Student: The target is single-stranded DNA-binding protein from Chryseobacterium: MVKPELTFICKIKEIFDLEVFSSGVKKRSINAMVLHRRKVEIFEISFYNKYVTEVDKLNKTGIFKIECIIRSEVFEDKKTEKNTYFTHIIGLTTIKIGNT

The starting antibody Fv, numbered sequentially along each chain, is: VH: EVKLHQSGAELVNPGASVKISCKAPGYIITSGRVEWVKQRPGHGLEWIGEIYPYDGKTNYNEKFKDKATFTADTSSNTAYMQLSSLTSDDSAVYYCAKRGLRYWGQGTTVTVSS VL: DIELTQSPSSMYASLGERVTITCKASQDIDFSLNWFQQKPGKSPKTLIYHAKNLADGVPSRFSGSGSGQDYSLIISSLEFEDMGIYYCLQSESLPRTFGGGTKLELK

Predicted starting complex, target first:
């Protein structure tokens, strides 16, 4: 079992359709607005393979607790030899905890 | 990043129909919605509508509901848009897109001869 | 339909300059605004989704801001490769609607 690294308390702004790659990888993403922040913050959370079914529990009217892990991706611009870093948020579990 | 590939340019007569295809190597295009967008020369972008291949449901922009017809073929992993009763106003570049317009095809130019 | 008014329709800017493009919606769209870049002969490319989120692979000199009806795309330091046409898009309600575009040219 993968241990979660962070947790969001959020409402959902967008739920994307299932993506299926010929490799067999399944992906389903959402855009989540984190609650109880001083300013509005919206994060993209992607669910992979067996975890894509956790998205079925989500809707735009609920408030959810989402447990995640973090992955780093590094892009090297060969022209400048500078790295650009992206942090990917990968969803593990979803639990409905209320309504908006 | 998913790359969508569309069928080639079309030169067609007024009153005819044309069918544009959209597919993605390495990706099951029929797993979710496919969307279509029109861009006329010197004009902006217009959303034509979408099809969800799983259940065949469509949402058409009212402007295009009598012009465009969406289909999808799971066995060939291809989505289609047919444009009917072509006029010069239909001359444009047409795009397929997925993932809330995050993935775009390269565009298909349709030219309706005068 | 929700209308998007994009300003300016065209502009000239110098390399290294800070560029700001605005998009005003006819009603509150609650951050459901994307920004696209289109270079001549190419399809649109997503830069920003949900008003402020940088798409994967997009340089950090691009950023987005705004809320409600008023949104902006910002290029902190213009580079030659940034020339092209920029569009906003709302996805709060169907039909999705686009702004009229902003042509960005080198001064």

Tutor: All structures and outcomes here are predicted by a model, with no experimental check.

Student: What does heavy-chain S31E/G100P/R102K do?

Tutor: It comes out far behind the starting design in the prediction, with no reliable pose. Originally, heavy-chain Ser31 hydrogen-bonds to the target's Leu18 backbone, Gly100 grazes its Phe16, and Arg102 forms a salt bridge with its Glu44. Glutamate may be unwelcome near the target's acidic Asp17 and Glu19, and proline restricts the loop, but the three effects can't be separated.

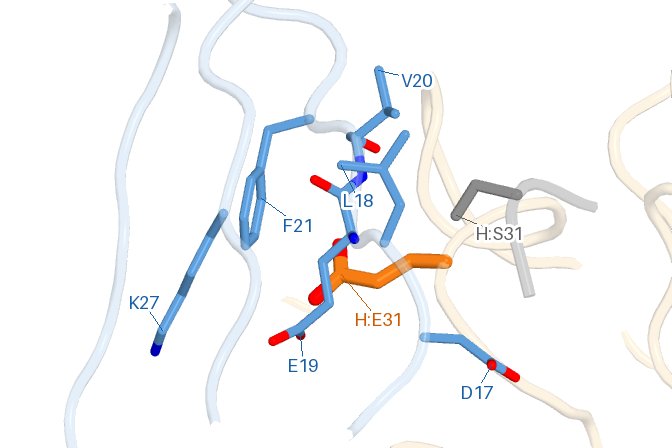
Heavy-chain S31E overlaid on the earlier pose near target Asp17 to Phe21, with the old side chain gray, the new one orange and target residues blue. Throughout, dashed lines are the polar contacts of just the one model drawn; the discussion ignores those that don't recur across predictions.

Student: And light-chain F31W/N53K?

Tutor: That is a poorer predicted binder. Light-chain Phe31 lies against the target's Val40 and Ile42, whereas tryptophan keeps only Val40. Lysine at 53 loses asparagine's hydrogen bond to the Ile42 backbone. Both mutations loosen the hold on one target residue, which may explain the drop.

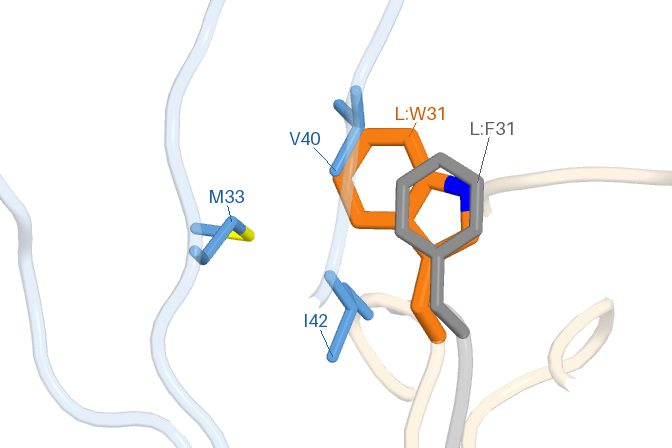
Light-chain F31W beside target Met33, Val40 and Ile42.

Student: How about heavy-chain R33K with light-chain E92F?

Tutor: The mutant falls far behind in the prediction and can't be placed with confidence. Heavy-chain Arg33 had a salt bridge and a backbone hydrogen bond with target Asp17, while light-chain Glu92 only brushed target Lys13. Lysine keeps the charge but lacks arginine's broad hydrogen-bonding group; losing an acid near Lys13 could also matter.

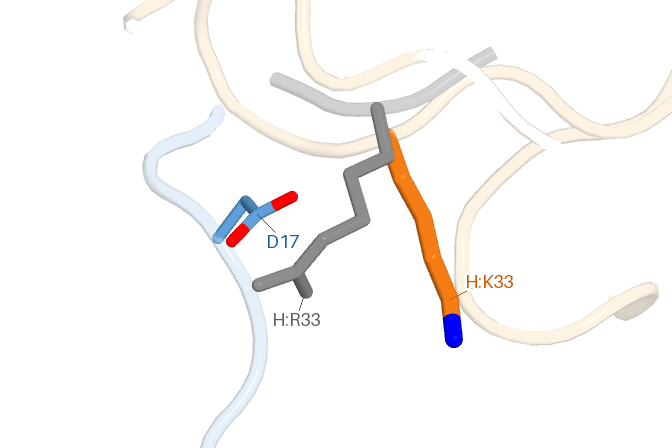
Heavy-chain R33K overlaid on the earlier pose at target Asp17.

Student: What about heavy-chain Y27W with light-chain H50R?

Tutor: It is a much poorer predicted binder, with no dependable pose. Heavy-chain Tyr27 hydrogen-bonded to target Glu19 and rested against Phe21. Light-chain His50 hydrogen-bonded to target Glu14 and Asn31. Both replacements are larger and may not fit these spots.

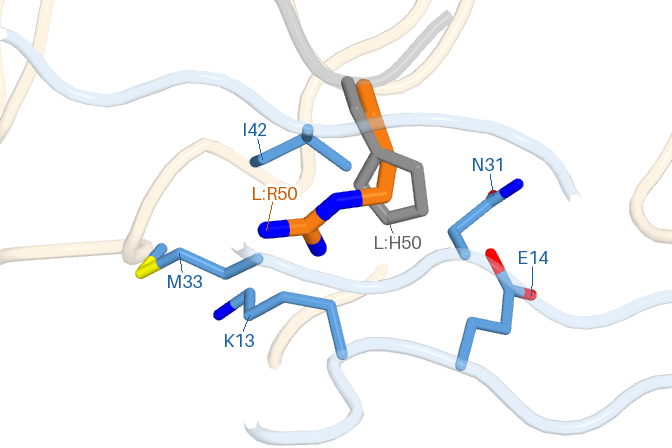
Light-chain H50R overlaid on the earlier pose among target Lys13, Glu14, Asn31, Met33 and Ile42.

Student: And heavy-chain G26N with light-chain F31Y?

Tutor: This one comes out ahead in the prediction and becomes the best design so far. Heavy-chain Asn26 keeps glycine's backbone hydrogen bonds to target Ser22. Light-chain Tyr31 still meets target Val40 but loses Ile42, so the contacts don't explain the gain.

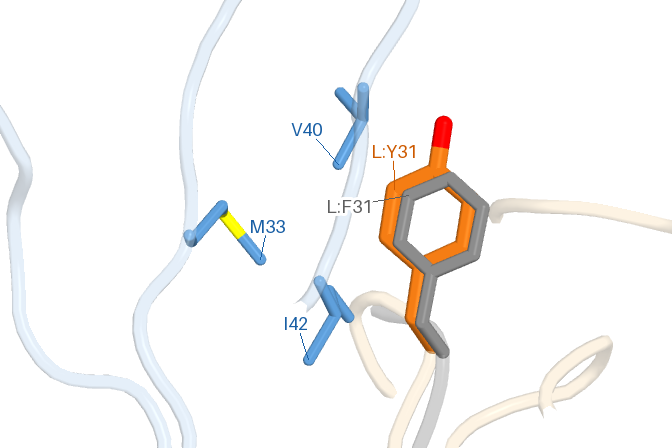
Light-chain F31Y beside target Met33, Val40 and Ile42.

Student: From there, what does heavy-chain I28L with light-chain Y31W do?

Tutor: It is a poorer predicted binder than the best design so far. Heavy-chain Leu28 preserves the backbone pairing and packing with target Val20, and light-chain Trp31 adds target Met33 and Ile42 to Val40. However, heavy-chain Asn26 loses a hydrogen bond to target Ser22, and heavy-chain Ser31 slips off Val20. Extra contact in one place may cost fit in another.

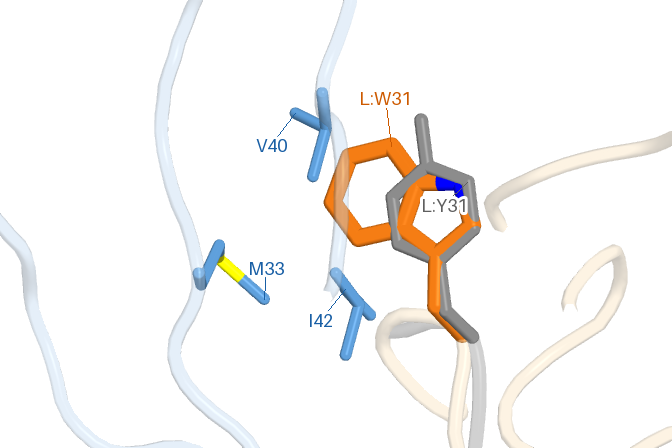
Light-chain Y31W beside target Met33, Val40 and Ile42.

Student: What happens with heavy-chain N26S/Y27Q/Y103F?

Tutor: The prediction puts it far behind, and its position is uncertain. Heavy-chain Asn26 had bonded to target Ser22 through the backbone, and both tyrosines hydrogen-bonded to target Glu19. Gln27 lacks the ring that met the target's Phe21, and Phe103 lacks the hydroxyl, so weaker anchoring there is plausible.

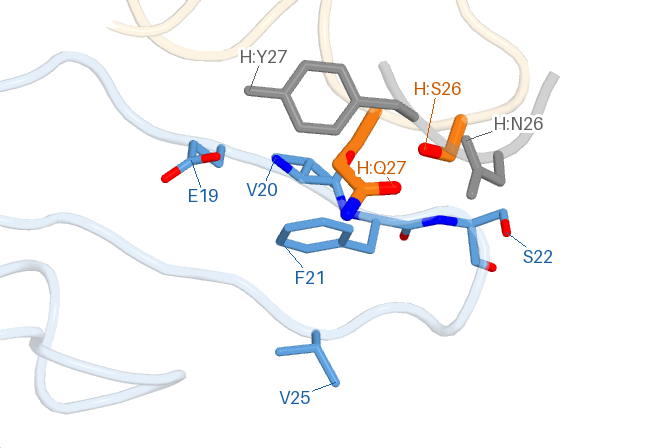
Heavy-chain N26S/Y27Q overlaid on the earlier pose near target Glu19 to Ser22.

Student: And heavy-chain S31R with light-chain K52R?

Tutor: That is a far poorer predicted binder, without a convincing pose. Heavy-chain Ser31 and light-chain Lys52 hydrogen-bonded to the target backbone, at Leu18 and Val40 respectively. Arginine may be too bulky for the close approach serine makes, though either mutation could be responsible.

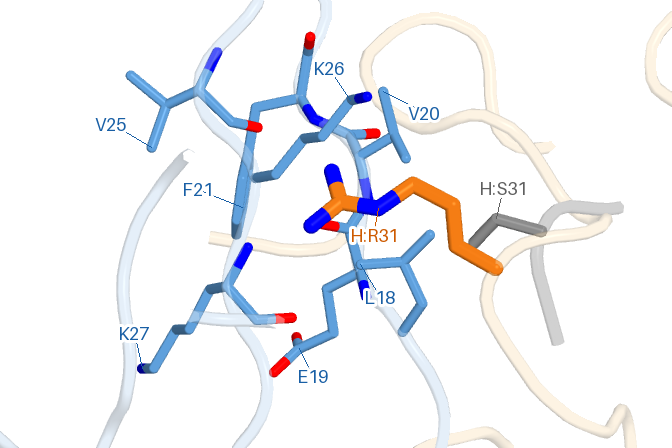
Heavy-chain S31R overlaid on the earlier pose near target Leu18 to Phe21 and Val25 to Lys27.

Student: How does heavy-chain I28T with light-chain D30F/Y31F fare?

Tutor: It lands far behind in the prediction. Heavy-chain Thr28 adds a hydrogen bond to the target's Val20 backbone, and light-chain Phe31 regains target Ile42. But light-chain Phe30 keeps only the backbone bond to target Lys13, losing aspartate's salt bridge. That lost charge pairing is a likely cause, though it isn't isolated.

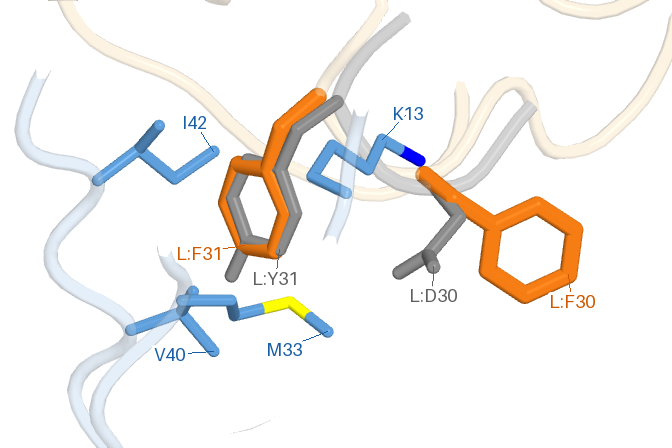
Light-chain D30F/Y31F beside target Lys13, Met33, Val40 and Ile42.

Student: What about heavy-chain S31N with light-chain N53S?

Tutor: It comes out behind in the prediction. Light-chain Ser53 retains the hydrogen bond to the target's Ile42 backbone. Heavy-chain Asn31 still touches target Val20 but loses the bond to Leu18, suggesting that serine's short hydroxyl side chain suits that backbone better.

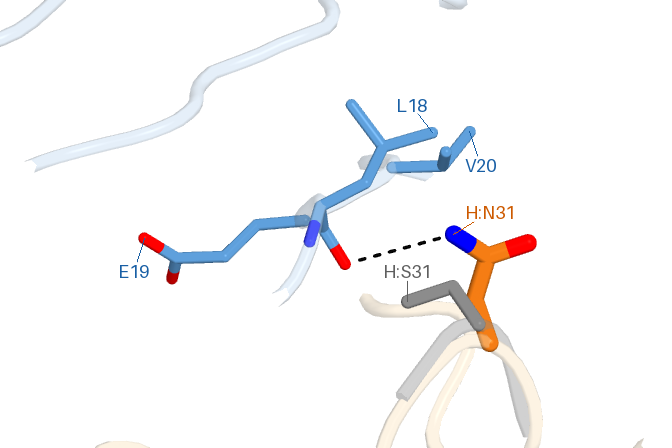
Heavy-chain S31N beside target Leu18, Glu19 and Val20.

Student: And light-chain Y49D/D56I?

Tutor: This mutant is a better predicted binder and is now the best design so far. In the framework, light-chain Tyr49 hardly reached the target's Asn31; aspartate hydrogen-bonds to it, despite sitting near the like-charged Glu44. In CDR-L2, Asp56 touched only target Phe86, while isoleucine also reaches Phe75, and a hydrophobic side chain should suit those rings. Either mutation may help, even though light-chain His50 loses its bond to target Glu14.

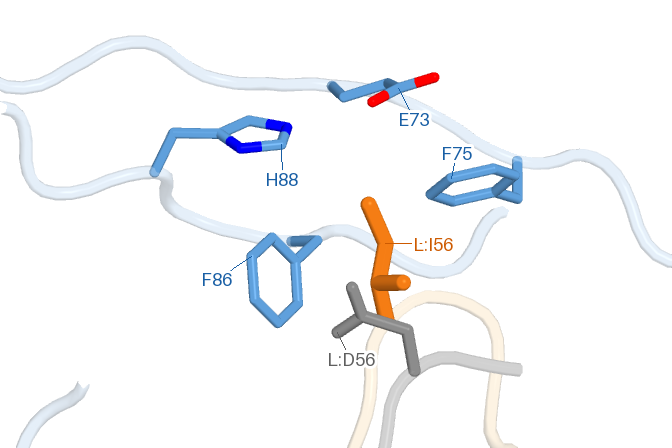
Light-chain D56I among target Glu73, Phe75, Phe86 and His88.

Student: What does heavy-chain I28V with light-chain I29L do to that design?

Tutor: It comes out about level in the prediction, so neither mutation is kept. Heavy-chain Val28 holds target Val20 as isoleucine did, and light-chain 29 stays marginal to target Lys13. Heavy-chain Tyr103 loses some packing against target Glu19, at no evident cost.

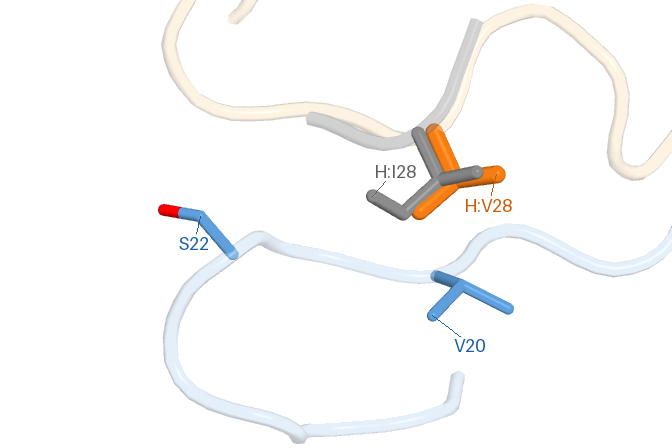
Heavy-chain I28V beside target Val20 and Ser22.

Student: And heavy-chain G100S with light-chain N53V/L54Y?

Tutor: That moves ahead in the prediction and becomes the best design so far. Heavy-chain Ser100 rests against target Phe16, which glycine only skimmed. Light-chain Asn53 had by now only faint contacts, and valine settles against target Ile42, a good hydrophobic match. Light-chain 54 remains peripheral to target Phe86. The new packing may outweigh losses elsewhere, including heavy-chain Arg99's hydrogen bond to target Ser29.

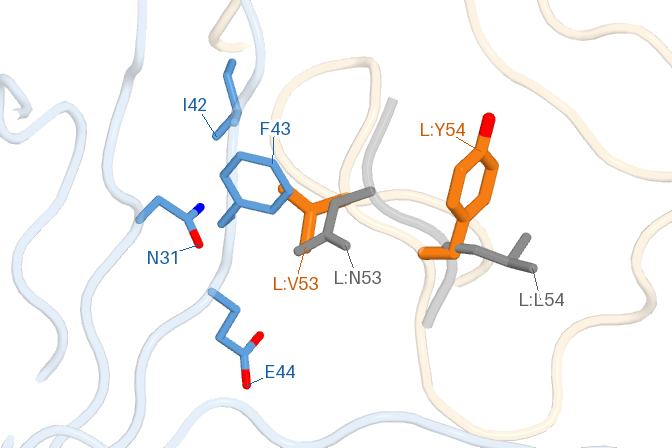
Light-chain N53V/L54Y near target Asn31, Ile42, Phe43 and Glu44.

Student: How about heavy-chain S31I/R99Y?

Tutor: It is a much poorer predicted binder. Heavy-chain Ile31 touches target Leu18 and Val20 but cannot make serine's hydrogen bond. In CDR-H3, Tyr99 keeps arginine's packing against target Phe16 and Glu19 and bonds to Ser29, yet loses the salt bridges to Glu19 and Glu44. Packing seems a poor substitute for those polar links.

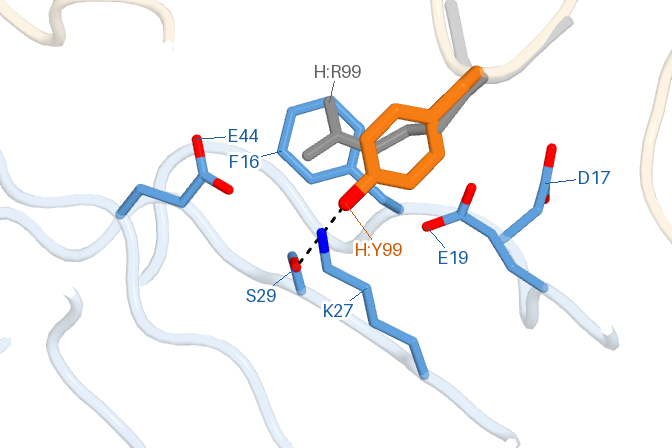
Heavy-chain R99Y among target Phe16, Asp17, Glu19, Lys27, Ser29 and Glu44.

Student: And heavy-chain I28L/R99G with light-chain E92D?

Tutor: The prediction places it behind. Heavy-chain Leu28 keeps target Val20, but Gly99 gives up all of arginine's steady contacts. Light-chain Glu92 by now forms a salt bridge with target Lys13, which the shorter aspartate misses. Heavy-chain hydrogen bonds to target Ser22 and Glu19 also disappear, so several losses may contribute.

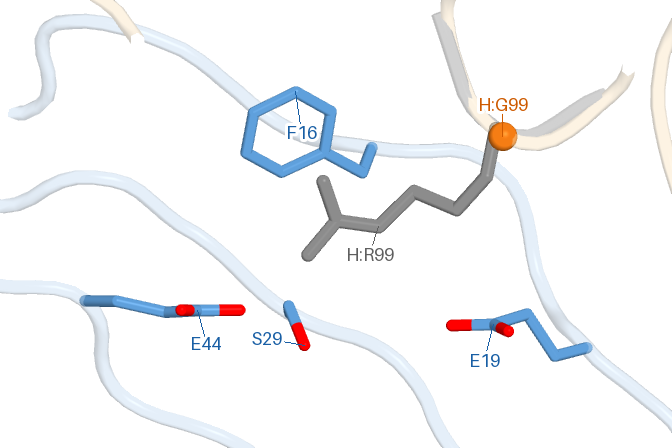
Heavy-chain R99G near target Phe16, Glu19, Ser29 and Glu44.

Student: Which design is best overall?

Tutor: The one carrying heavy-chain G26N/G100S and light-chain F31Y/Y49D/N53V/L54Y/D56I. It is a far better predicted binder than the start, with a confidently modelled interface: VH: EVKLHQSGAELVNPGASVKISCKAPNYIITSGRVEWVKQRPGHGLEWIGEIYPYDGKTNYNEKFKDKATFTADTSSNTAYMQLSSLTSDDSAVYYCAKRSLRYWGQGTTVTVSS VL: DIELTQSPSSMYASLGERVTITCKASQDIDYSLNWFQQKPGKSPKTLIDHAKVYAIGVPSRFSGSGSGQDYSLIISSLEFEDMGIYYCLQSESLPRTFGGGTKLELK

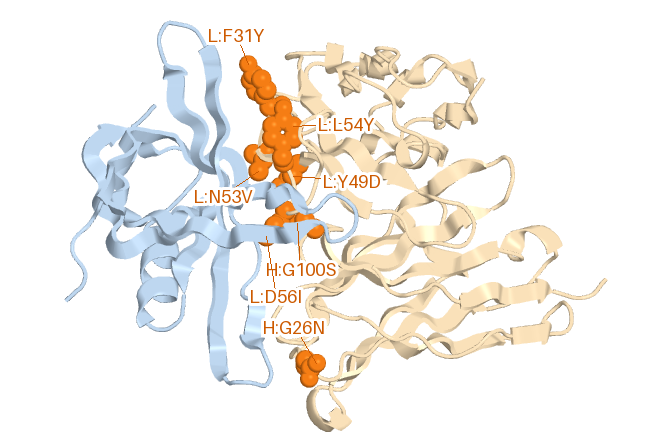
The final complex, with the target pale blue, the binder pale orange and side chains that differ from the start as orange spheres.

Student: So what does this target want from a binder?

Tutor: The predictions favor a heavy chain that pairs its backbone with target Val20 and Ser22, with isoleucine or valine at 28 and a small serine at 31 bonding to target Leu18. They favor heavy-chain Arg33 and Arg99 facing the target's acidic Asp17, Glu19 and Glu44, with Tyr27 and Tyr103 also bonding to Glu19, and Ser100 against target Phe16.

On the light chain, they favor Asp30 and Glu92 at target Lys13, and Asp49 and His50 bonding to target Asn31. Hydrophobic patches get matching side chains: light-chain Tyr31 and Val53 by target Val40 and Ile42, and light-chain Ile56 by target Phe75 and Phe86.

They disfavor designs that remove those salt bridges, enlarge heavy-chain Ser31 or put tryptophan at light-chain 31. Since every mutant combines mutations, each single-position preference remains an inference.